# Tuning a minibinder against a Thermus excisionase-family protein

The target is an excisionase-family DNA-binding protein from Thermus, or possibly one domain of it.

Target sequence: MPLPDKPLFTVKEAAEYLGIPQAQVYQLCRSLVWPRLASVRLGRRIYIPRQAIERWLEEVANQNAQGANLGVRYGRSALER

Starting minibinder: SVKEQIAALGPEVSAVLKRFIKAYGEGDPEALRLEDEVLDILVELVKLNSSFHRMFDRFMDLVQGEKSPASVAELERFAEDLERFIRRLLQ

The predicted pose of the binder on its target:
């Protein structure tokens, strides 16, 4: 499905598009580890640029195409030991 | 255990949330840092029990919306509801 035609998205809108919970979108924006979802803060509001969403999807897809399981888990993961 | 981890985070999130609500209502710029601290703890709680997704969404909606006396009152009620929710999970 195409992303709506606008340059900036809220955490809620990005979550709806990506099909993941808002908490996970927020965590990806805050993450210091790759793949990170780039964001901007305008006052107290968090926005995710369209390009950030598209690039994040490309990075995730590339990792899956290399045959490796994506190591991003929403609980304790084996990579965080 | 998961319950022990939730029990440890409960007092922490409650304390930070009280400081956030005070700063938020007063227009103190510290509110931005405290908001992120609350959100980070809520993410940890979501990882431990998925029922916290609704609490995360409610808090995010409140802080991303327009600030008003009503939003301060809603945040105060959110803090009370979150404390009650955690207590019920730990029973």

Every structure and outcome described here comes from computation, not from measurement.

## The helices facing target Tyr26 and Gln22

What happens when the binder takes two mutations at once, Asp36 to Tyr in helix 2 and Glu66 to Trp in a loop? The pair is predicted to be neutral, so the starting design remains the parent, the design on which the next trial builds. Asp36 hydrogen-bonds to target Tyr26 and forms salt bridges with target Arg30 and Arg41. The tyrosine trades those bridges for packing against the same residues and target Ile46, with a backbone hydrogen bond to Tyr26. Trp66 reaches target Thr10 and Tyr47, while binder Gly65 loses a backbone hydrogen bond to target Arg44. Gains and losses may cancel.

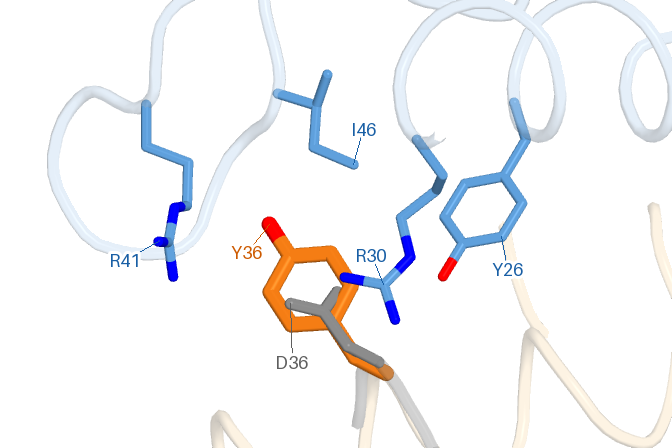
Asp36 to Tyr, with the old side chain in gray, the new one in orange, and target Tyr26, Arg30, Arg41 and Ile46 in blue. Each close-up shows one of several predicted models, with close polar atoms joined by dashes; the text follows the consensus of the predictions, so the two can differ.

How does Asp57 to Glu, in the binder's helix 3, fare? It ranks lower than the parent. Both acids rest against target Gln22, but binder Val63 loses its backbone hydrogen bond to target Arg44. The charge is unchanged, so the extra methylene may be nudging the helix out of position.

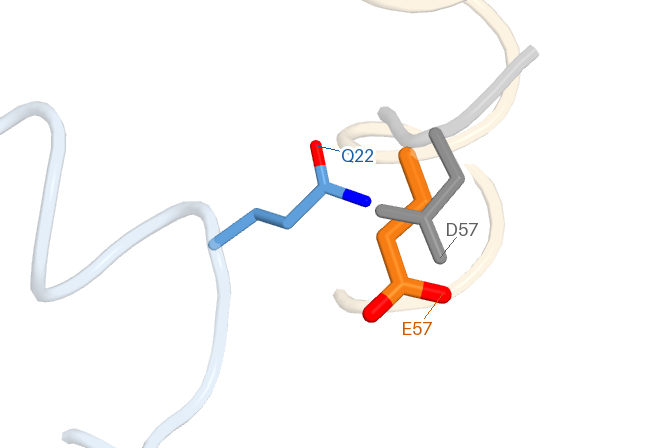
Asp57 to Glu beside target Gln22.

Does Val13 to Ile, in the binder's helix 1, make a difference? The prediction stays about level, and the parent is kept. Neither side chain has a lasting contact with the target, and the binder seems to accommodate the extra carbon.

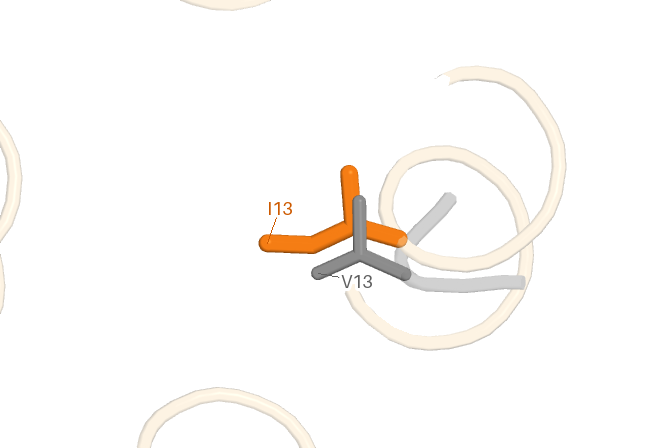
Val13 to Ile, with no target residue near enough to draw.

What about Lys47 to Asn in helix 2? The calculation has no real preference, so lysine stays. It lies against target Tyr74, whereas asparagine only grazes target Gln27, and binder His53 also comes away from target Pro21. Neither lost contact appears to count for much.

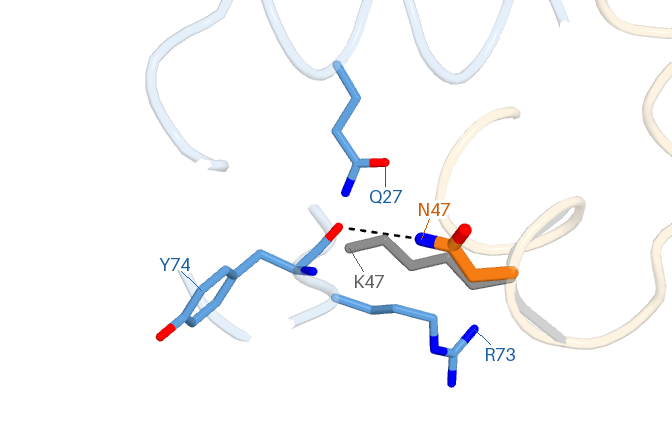
Lys47 to Asn with target Gln27, Arg73 and Tyr74, the old binder overlaid on the new pose.

And Asp61 to Glu in helix 3? This mutation is predicted to be neutral and is not kept. The aspartate only skims target Lys12 and Gln22, and the glutamate finds no steady partner, so there is little to lose.

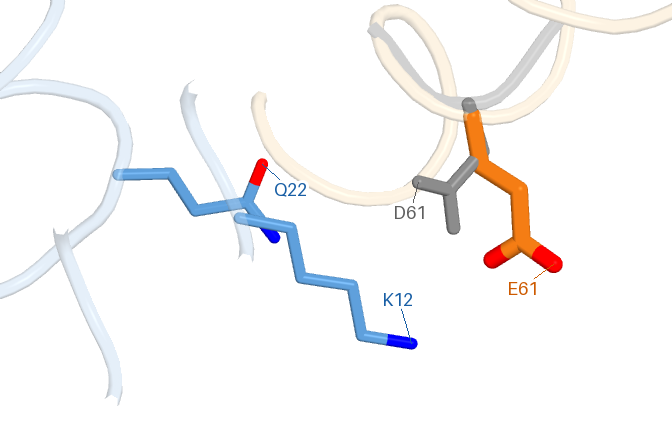
Asp61 to Glu near target Lys12 and Gln22.

## The rim of the interface and the helices behind it

How does the binder respond to Leu32 to Ile in helix 2 together with His53 to Asn in helix 3? The pair comes out ahead in the prediction and becomes the new parent. Leu32 leans on target Arg44 and His53 on target Pro21. Their replacements sit more loosely, with Ile32 brushing target Gly43 and Arg44, and Asn53 brushing target Pro21 and Ala23. Lighter contacts do not explain the gain, and neither mutation can be credited alone.

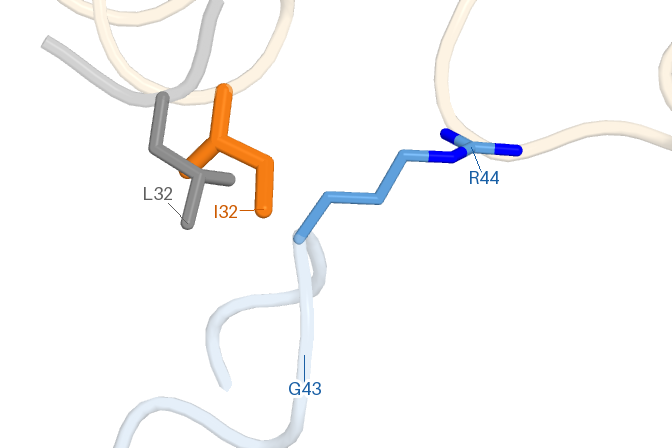
Leu32 to Ile beside target Gly43 and Arg44.

What does Leu89 to Ala do in the binder's helix 4? The ranking hardly moves, and the parent stands. Neither residue engages the target. Binder Gln64 stops packing against target Arg45, apparently at little cost.

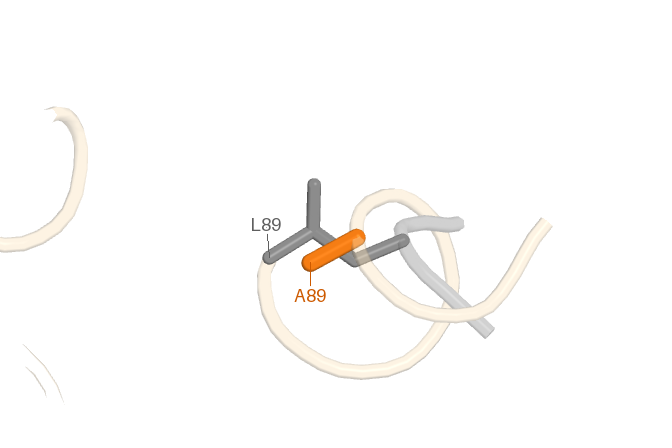
Leu89 to Ala, with no target residue within drawing range.

What follows from pairing Asp57 to His with Gln64 to Asn, both in helix 3? The modelled interaction gets much weaker. Histidine still meets target Gln22. Asparagine stays against target Arg45 but lacks the backbone hydrogen bond that Gln64 makes there. Binder Met60 also leaves target Val11, and a new salt bridge from binder Glu35 to target Arg44 does not make up the difference. The shorter amide, the bulkier ring or both could be responsible.

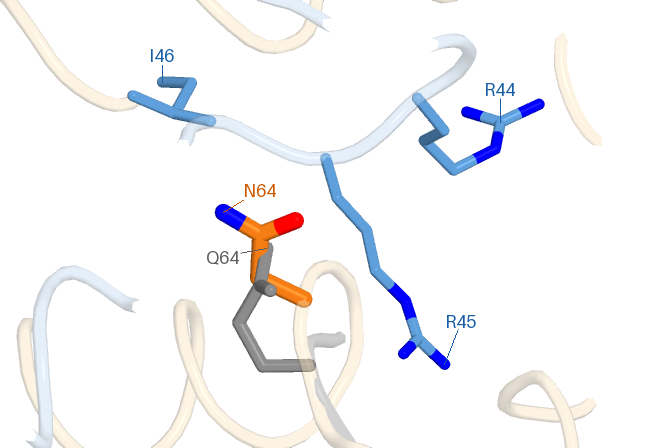
Gln64 to Asn with target Arg44, Arg45 and Ile46.

Where does Met55 to Asn, also in helix 3, land? It is favored by the calculation and joins Ile32 and Asn53 in the parent. Position 55 has no steady target contact before or after, so the effect is probably indirect. Binder Gly65 gains a backbone hydrogen bond to target Arg45, although binder Glu66 moves near the like-charged target Glu13 and binder Val43 comes off target Tyr26. A small resettling of helix 3 and its loop is one possible explanation.

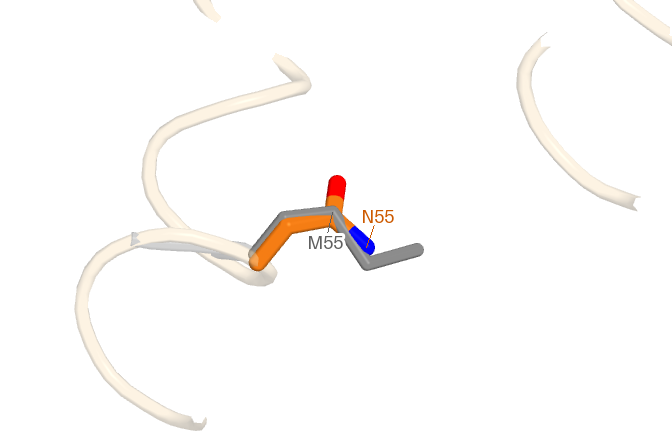
Met55 to Asn, with no target residue close enough to show.

## Helix 3 and the loop beyond it

What if Asp57 to Gly is combined with Val63 to Ile? This design falls far behind in the prediction. In the current parent, Asp57 both hydrogen-bonds to target Gln22 and packs against it, while glycine hardly reaches it. Either residue at 63 only brushes target Arg44. Binder Gln64 loses its hydrogen bond to the backbone of target Ile46, and binder Asp36 its packing with target Arg30. New contacts from binder Val43 to target Tyr26 and binder Asp61 to target Lys12 do not compensate. Glycine may also loosen the helix, though this trial cannot separate the two mutations.

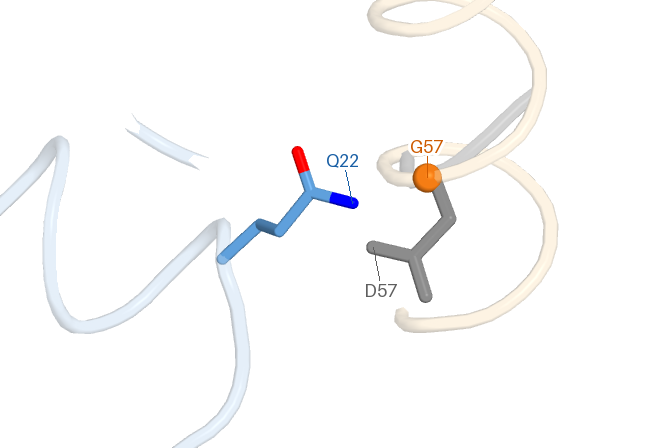
Asp57 to Gly next to target Gln22.

How is the added hydroxyl of Phe56 to Tyr received? The calculation strongly disfavors it. Both rings lie across target Gln22, Ala23 and Tyr26, but the mutant loses the salt bridge from binder Glu35 to target Arg41 and the packing of binder Gln64 against target Ile46, even as binder Val43 regains target Tyr26. The site may have neither room nor a partner for a polar group.

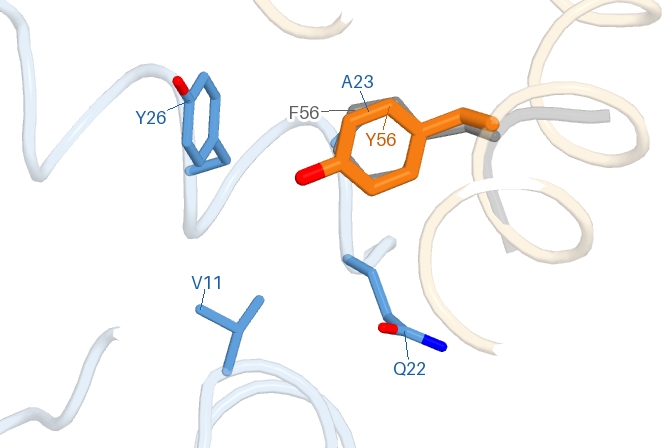
Phe56 to Tyr among target Val11, Gln22, Ala23 and Tyr26.

What does swapping an amide for an acid, Gln64 to Glu, bring? The mutation is predicted to be deleterious. Gln64 hydrogen-bonds to the backbone of target Arg44 and Ile46, and glutamate loses those bonds, keeping only the backbone hydrogen bond and packing with target Arg45. Binder Ile32 and Glu35 also lose hold of target Arg41. An acid might seem a natural match for an arginine-rich patch, but it cannot donate hydrogen bonds to backbone carbonyls, which is probably part of glutamine's job here.

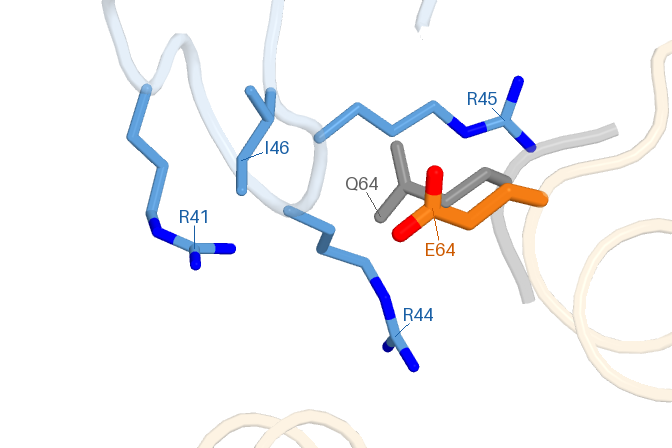
Gln64 to Glu with target Arg41, Arg44, Arg45 and Ile46.

How does a smaller ring compare, with Phe56 to His? It ranks far below the parent. Histidine keeps contact with target Gln22 and Ala23 but not with target Tyr26, and binder Asp57 loses its hydrogen bond to Gln22. Binder Met60 moves onto Tyr26 and binder Val43 onto Ala23, without rescuing the result. Taken with the tyrosine trial, this suggests that the patch suits a fully nonpolar ring of phenylalanine's size.

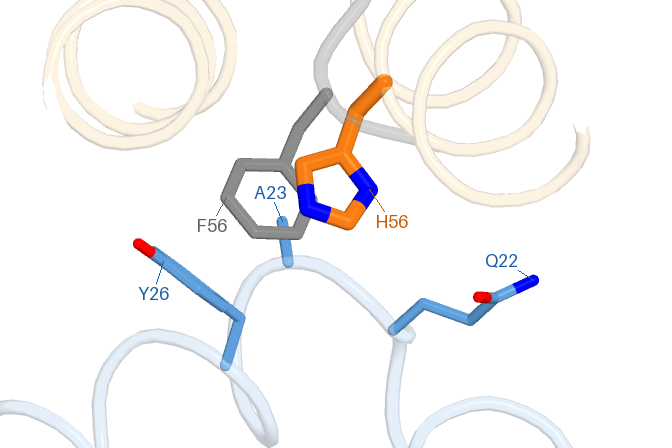
Phe56 to His facing target Gln22, Ala23 and Tyr26.

What comes of Glu66 to Leu in the binder's loop? It is predicted to be strongly deleterious. Glu66 sits close to target Glu13, so removing its charge might be expected to relieve repulsion, yet the leucine variant cannot be placed on the target with any confidence. The contacts offer no explanation. Tryptophan is tolerated here alongside Asp36 to Tyr in the starting design, so a simple need for charge does not fit either.

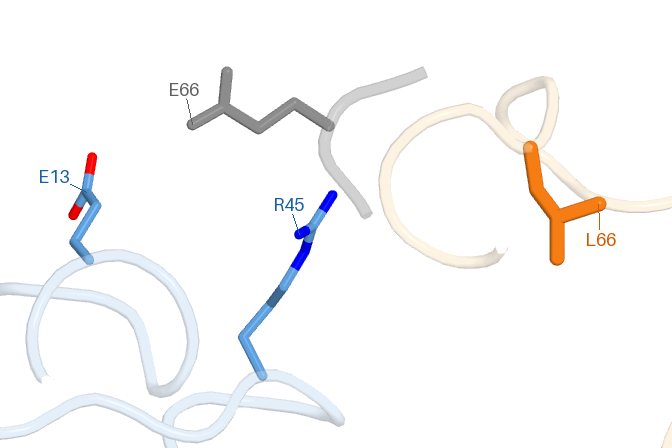
Glu66 to Leu near target Glu13 and Arg45, the variant overlaid on the parent's pose.

## The ends of helix 2

What is the effect of Val2 to Ile in helix 1 plus Lys47 to Pro in helix 2? The modelled interaction gets weaker, and the parent is retained. Position 2 has no lasting target contact either way. Lys47 grazes target Gln27 in this parent, whereas proline meets target Tyr74 and the whole binder shifts. Binder Val43 picks up target Tyr26, but binder Val46 leaves target Ala23, and binder Ile32 and Glu35 leave target Arg41. Proline's tendency to distort helices makes it the likelier cause, although it is not tested alone.

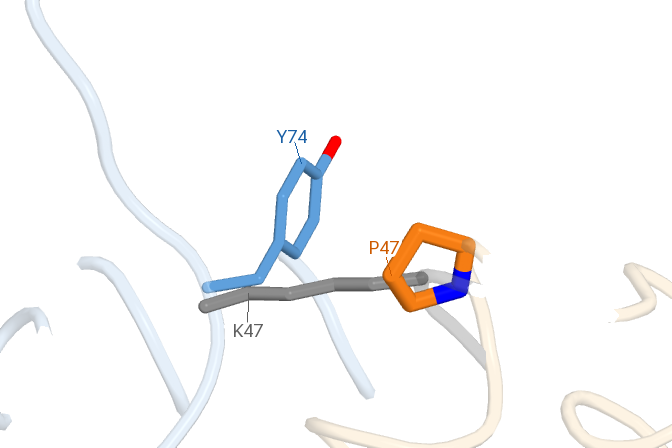
Lys47 to Pro with target Tyr74, the old binder overlaid on the new pose.

Does adding a negative charge with Ile32 to Asp change the picture? The prediction is essentially a tie, so isoleucine stays. Ile32 rests against target Arg41 and Arg44, while aspartate packs against Arg44 and forms a salt bridge with it. Meanwhile binder Glu35 loses its bridge to target Arg41, and binder Asp57 its hydrogen bond to target Gln22. The new charge pair may simply offset those losses.

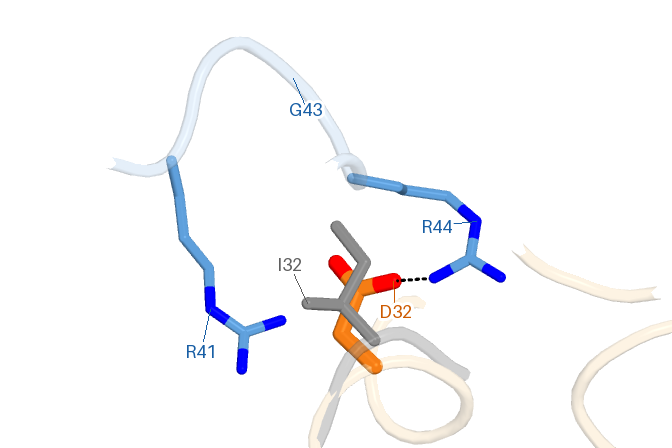
Ile32 to Asp beside target Arg41, Gly43 and Arg44.

And what about removing a charge one turn along, with Glu35 to Gln? This mutation ranks higher and is carried forward. Glutamate's salt bridge to target Arg41 gives way to a glutamine that lies against target Arg44 and hydrogen-bonds to its backbone. Target Tyr26 gains a hydrogen bond from binder Asp40 and packing from binder Val43. Binder Ile32 trades target Arg41 for Gly43, and binder Asp36 gives up its salt bridge to target Arg30. The backbone bond and the closer fit around Tyr26 plausibly outweigh the lost charge pairs.

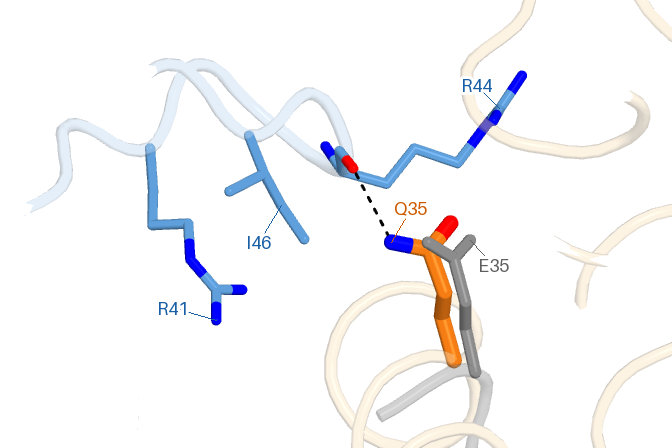
Glu35 to Gln with target Arg41, Arg44 and Ile46.

## What this target wants from a binder

The best design overall carries Leu32 to Ile, Glu35 to Gln, His53 to Asn and Met55 to Asn, and it comes out far ahead of the starting design in the prediction.

Final sequence: SVKEQIAALGPEVSAVLKRFIKAYGEGDPEAIRLQDEVLDILVELVKLNSSFNRNFDRFMDLVQGEKSPASVAELERFAEDLERFIRRLLQ

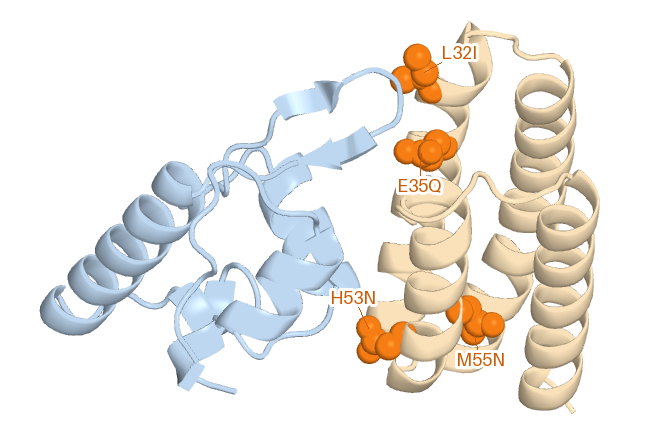
The whole final complex, with the target in pale blue, the binder in pale orange, and side chains that differ from the start as orange spheres.

The predictions favor a nonpolar surface over the target helix that bears Gln22, Ala23 and Tyr26. Binder Phe56 is its center, supported by Leu39, Val43 and Val46. Short acids line the edge: binder Asp36 and Asp40 hydrogen-bond to target Tyr26 and pair with target Arg41 and Arg30 respectively, while binder Asp57 bonds to target Gln22. Aspartate is preferred to glutamate at 57, whereas position 36 appears more flexible.

Along target Arg44 to Ile46, the calculation favors neutral amides that can reach the backbone. Glutamine ranks above glutamate at both binder positions 35 and 64, despite the arginines nearby. Ile32 and Asn53 are favored as a pair on the binder's rim, and its Asn55 is favored without any steady target contact.

The predictions argue against polar rings at binder position 56, an acid at 64 and leucine at 66. Glycine or histidine at 57, asparagine at 64 and proline at 47 also deserve caution, though each is seen only in a double mutant. Modest mutations at binder positions 13, 61 and 89 bring no predicted benefit.